# Minibinder substitutions against a Comamonadaceae DUF1223 domain-containing protein

The target is a DUF1223 domain-containing protein from Comamonadaceae.

Target sequence: MRYPLLTLLACLAMPLAMAQPRASCSSDAQPKPTVLVERFLNADCASCWAEPPAVAAAGRDALVLDWIVPGTQGEDAPLSAAATPDALERLRSLGREVPQRSDTFVSSLPTLPTTALLRVAHGPAVADYLGAHLRFIPPHGKTPRRLQVTLLMLEEIPAGTEGSPVTRHLVRNVFHGVWDARGQRPSQERGGWLEIRPMRIPHGAQPERLRMAAWVQGDGGDWVGAAHTYCGTGH

Starting binder: MDKVVIKARIDGKEYKLLVMPIGDGDGDYLVILVLDDDNDPVELFIEDLTEEEVEEIFKRLKEMNEEELEEFIKELREEAEEENR

All structures and binding outcomes here are computed predictions, with no affinity measurements behind them.

## Design 1: L18M

Binder L18, on the second strand, packs against target V126, A127 and Y129. Methionine here is predicted to weaken binding. The variant has no reliable pose, but this largely hydrophobic patch may prefer branched leucine to a more flexible chain. The starting binder remains the working design.

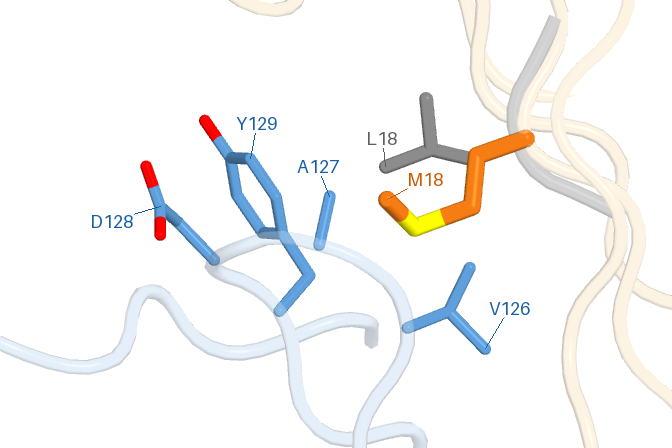
L18M overlaid on the earlier pose near target V126, A127 and Y129, with the old side chain gray, the new one orange and target residues blue. The close-ups each come from a single predicted structure, whose polar contacts are dashed; the text goes by what most predictions agree on, which may be fewer bonds.

## Design 2: V31I

On the binder's third strand, V31 contacts target P198. Isoleucine is predicted to strengthen binding greatly and enters the working design. It reaches target I196 and R197 as well as P198, so the added methylene probably fills spare room while preserving the β-branching that suits a strand. Nearby, binder M20 gains target Y129, and binder I22 trades target G131 for H133.

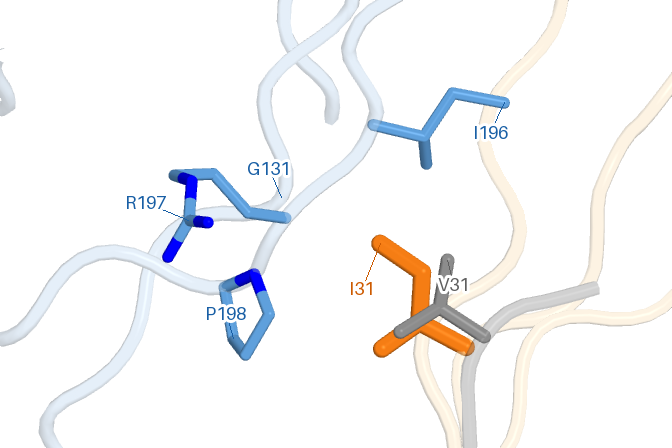
V31I beside target I196, R197 and P198.

## Design 3: Y29F

Binder Y29, also on the third strand, lies against target H133, R190, L194 and I196 and hydrogen-bonds to R190. Removing its hydroxyl is predicted to be neutral. Phenylalanine loses the hydrogen bond but keeps the packing, suggesting that the ring does most of the work. Tyrosine stays.

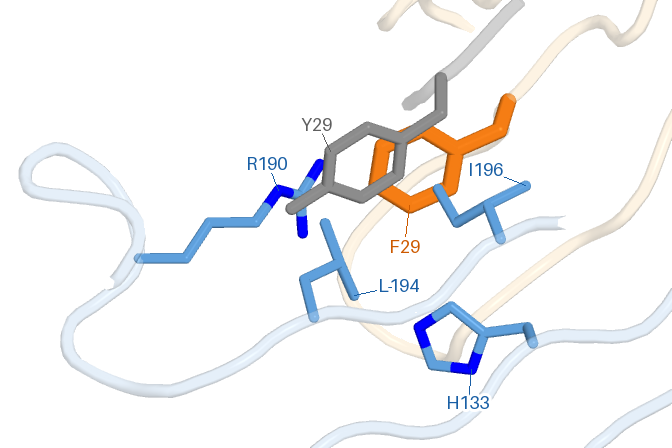
Y29F among target H133, R190, L194 and I196.

## Design 4: I22V

From the second strand, binder I22 packs against target H122, A132 and H133. Predicted binding is essentially unchanged with valine. The shorter side chain contacts target G131 and H133, apparently an adequate alternative fit for a branched hydrophobe. The working design keeps isoleucine.

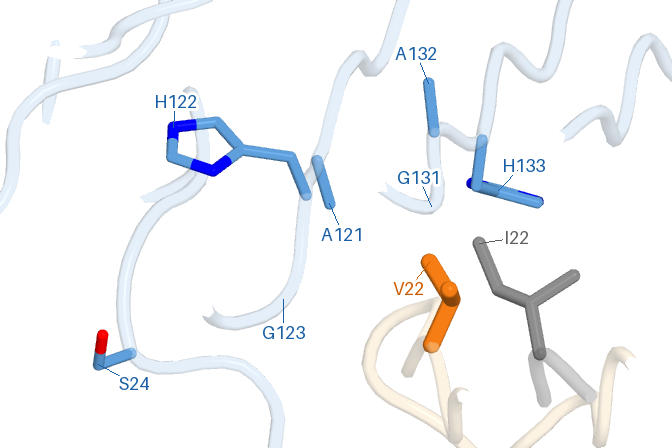
I22V near target H122, G131, A132 and H133.

## Design 5: E51D

E51, in the binder's first helix, only grazes target A19 and R22. Shortening it to aspartate is predicted to make little difference. D51 makes no persistent target contact, and there was probably little to lose. The substitution is not kept.

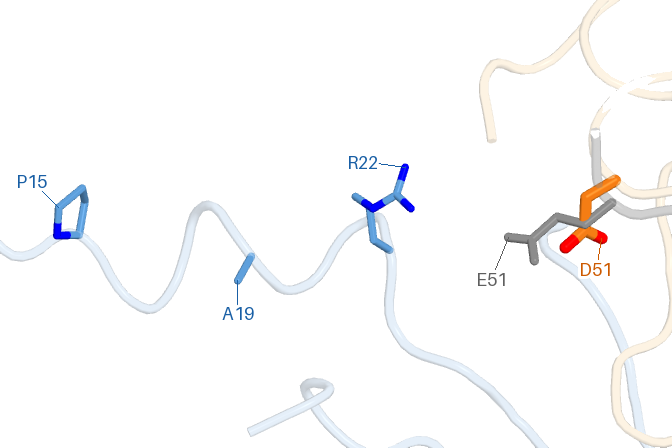
E51D near target A19 and R22.

## Design 6: I31W

Tryptophan replaces binder I31, which rests on target I196, R197 and P198. The substitution is predicted to be strongly deleterious and is dropped. No dependable pose emerges; plausibly, a space that accommodates isoleucine cannot take an indole ring.

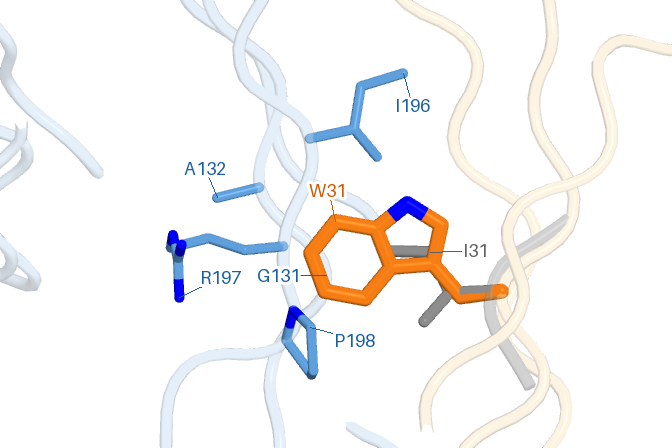
I31W overlaid on the earlier pose beside target I196, R197 and P198.

## Design 7: P41A

Binder P41 sits in a loop, in marginal contact with target Y129. Alanine is predicted to weaken binding sharply, so proline stays. The pose shifts, and A41 forms a backbone hydrogen bond to target Y129. That gain does not explain the result, though proline may be needed to hold the loop's shape.

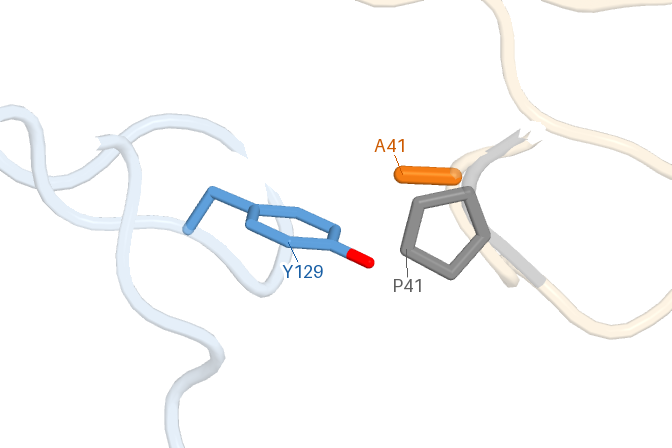
P41A near target Y129, with the old binder overlaid on the new pose.

## Design 8: I22E

Glutamate puts a charge where binder I22 meets target H122, A132 and H133. A large loss of binding is predicted, and the working design is unchanged. The pose is uncertain, but since valine is tolerated, the likely problem is the cost of partly burying a carboxylate.

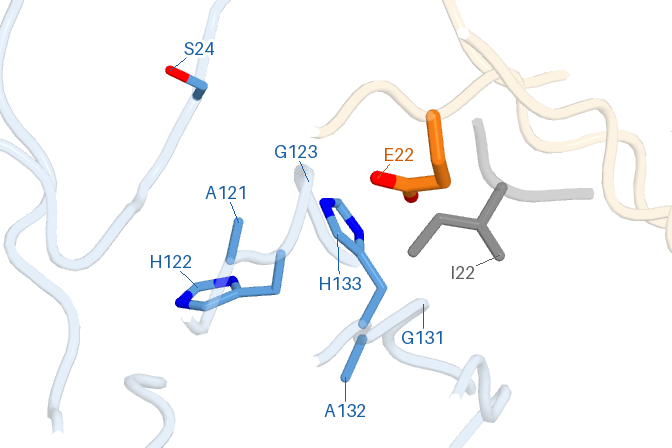
I22E near target H122, A132 and H133.

## Design 9: G27E

G27, in the loop between the binder's second and third strands, brushes target R190. Glutamate is predicted to be neutral and is not adopted. E27 forms salt bridges with target R135 and R190 and packs against the latter, while binder D24 and D26 gain contacts with target R119. These additions may merely offset the costs of desolvation and of losing a flexible glycine.

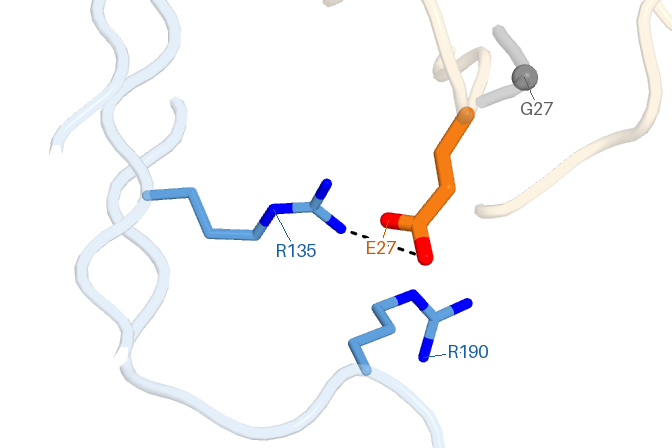
G27E beside target R135 and R190.

## Design 10: P21R

Binder P21, within the second strand, packs against target R22. Arginine is predicted to be beneficial and joins the working design. The contacts offer no clear explanation: R21 lies near the like-charged target R22, binder I22 regains target G131, and binder D24 loses its packing on target H133. Removing proline may simply allow a more regular strand.

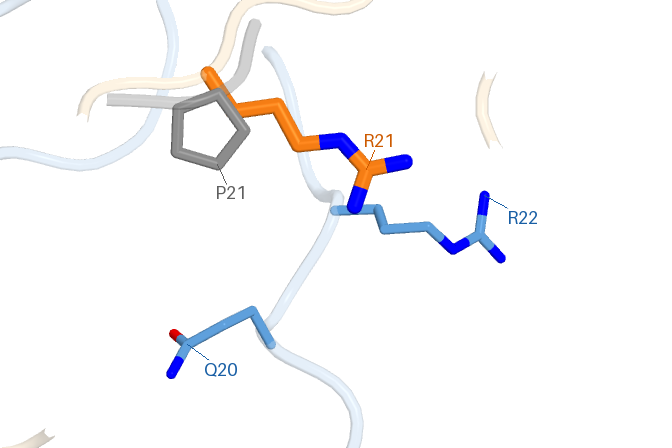
P21R near target Q20 and R22, with the old binder overlaid on the new pose.

## Design 11: G23S

Further along that strand, binder G23 makes a backbone hydrogen bond to target S24. Serine is predicted to strengthen binding and is carried forward. The bond survives as the pose shifts. Binder D24 now packs against target R119 and hydrogen-bonds to H133, and binder G25 gains a backbone hydrogen bond to target D28. Serine may act indirectly, restraining the backbone so that the following loop seats better.

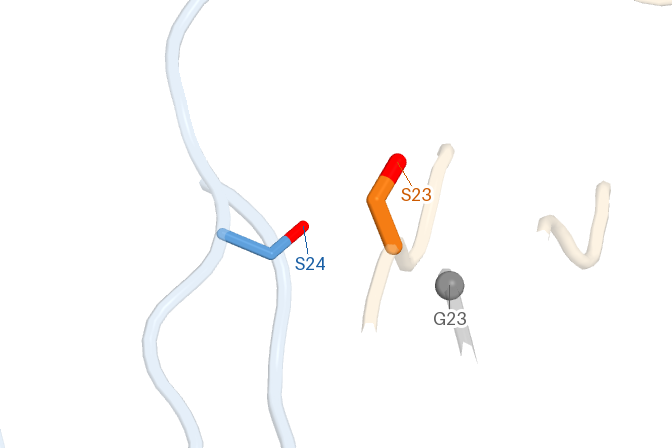
G23S beside target S24.

## Design 12: M20T

Binder M20, on the second strand, spans target V126, Y129 and P198. Threonine is predicted to be severely deleterious, and methionine is retained. No convincing pose is found, perhaps because a short, polar side chain cannot bridge these hydrophobic residues.

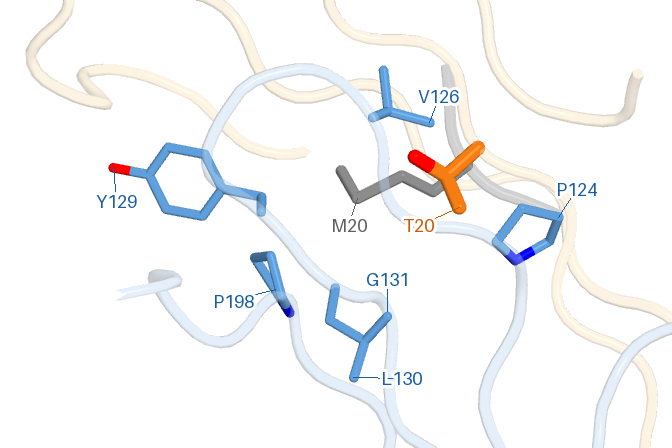
M20T overlaid on the earlier pose near target V126, Y129 and P198.

## Design 13: G27A

Alanine adds a methyl to binder G27, still only lightly touching target R190. This is predicted to weaken binding, so glycine stays. A27 is equally peripheral, but binder G25 loses its hydrogen bond to target D28, binder D26 its salt bridge to target R119, and binder Y29 its packing on target R190. Alanine may disturb the loop without the compensating salt bridges that glutamate supplied in an earlier background.

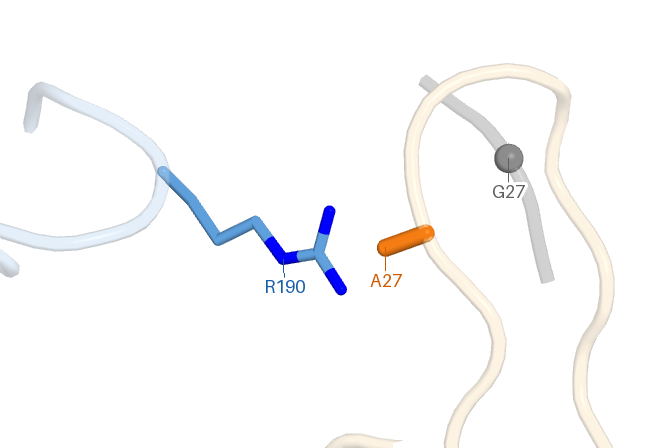
G27A near target R190.

## Design 14: I31V

Binder I31, against target I196, R197 and P198, reverts to valine with R21 and S23 now present. Binding is predicted to weaken greatly, and isoleucine is kept. There is no trustworthy pose to inspect, but the result agrees with design 2: valine seems too small for this site.

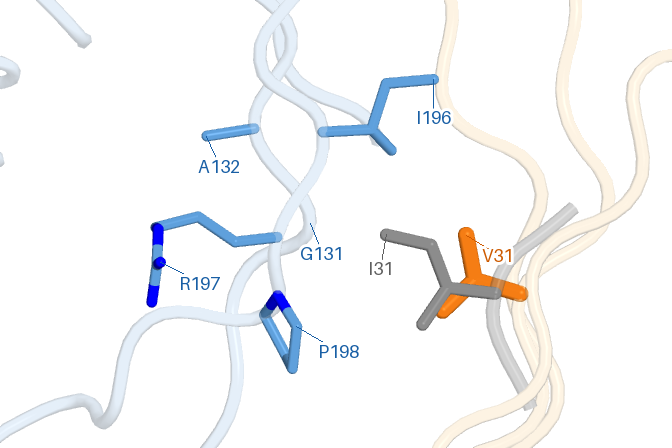
I31V overlaid on the earlier pose beside target I196, R197 and P198.

## Design 15: R21D

Aspartate reverses the charge of binder R21, which in the current pose packs against target P21. The substitution is predicted to be deleterious and is set aside. D21 forms a salt bridge with target R22, but the binder's loop contacts rearrange: S23 gains a backbone hydrogen bond to target R119, and D24 gains contacts with target H133 and R135. Meanwhile, binder D24 and D26 lose target R119, and binder G25 loses target D28. Aspartate, like proline, is a poor strand former, which may outweigh the charge pairing.

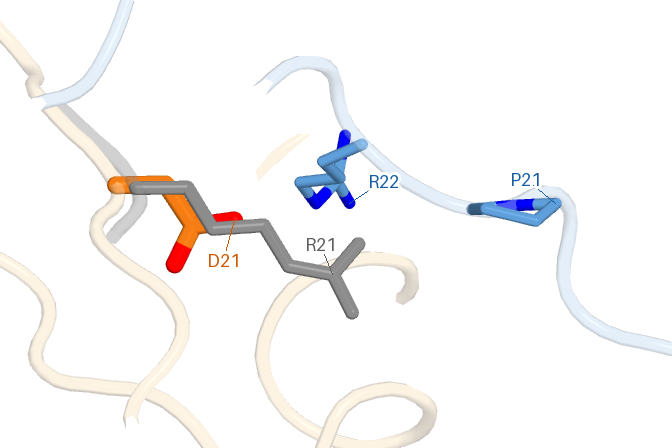
R21D near target P21 and R22.

## Design 16: L33M

Binder L33, on the third strand, packs against target Y129 and P198. With methionine, binding is predicted to weaken, so leucine remains. M33 keeps both partners, but binder M20 loses them, and binder E55 loses target M18. The longer chain may crowd out M20, a loss that new contacts from binder D2 and K3 around target P124 and A125 apparently do not repay.

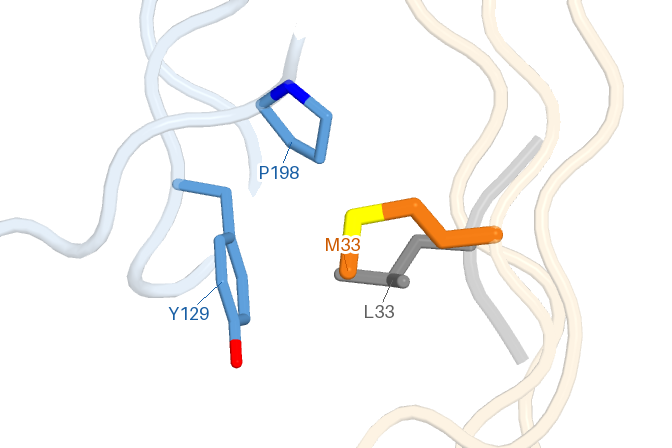
L33M beside target Y129 and P198.

## What this target wants

The best design overall is P21R/G23S/V31I, predicted to bind far more strongly than the starting binder, with a confidently modelled interface.

Final binder: MDKVVIKARIDGKEYKLLVMRISDGDGDYLIILVLDDDNDPVELFIEDLTEEEVEEIFKRLKEMNEEELEEFIKELREEAEEENR

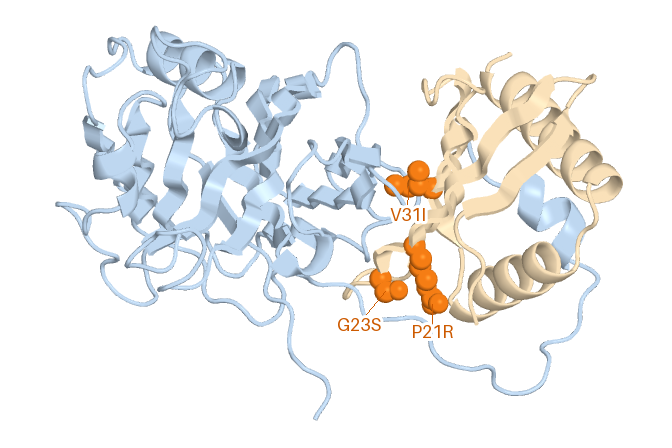
The final complex, with the target pale blue, the binder pale orange and the side chains that differ from the start shown as orange spheres.

The predictions favor closely fitted hydrophobic side chains on the binder's second and third strands. Binder L18, M20 and L33 cover the target patch around V126, Y129 and P198, and each does better than the replacement tried. Binder position 31 needs isoleucine against target I196, R197 and P198, with valine apparently too small and tryptophan too large. Position 22 accepts isoleucine or valine but not glutamate, and position 29 accepts tyrosine or phenylalanine.

Beside this core, the binder's acidic D24 and D26 engage target R119, H133 and R135. The predictions favor supporting this loop with arginine rather than proline or aspartate at binder position 21, serine at 23, and glycine rather than alanine at 27. They also argue against replacing binder P41 with alanine, despite its minimal contact. Extra salt bridges are no guarantee of improvement: those made by binder E27 and D21 bring no predicted gain.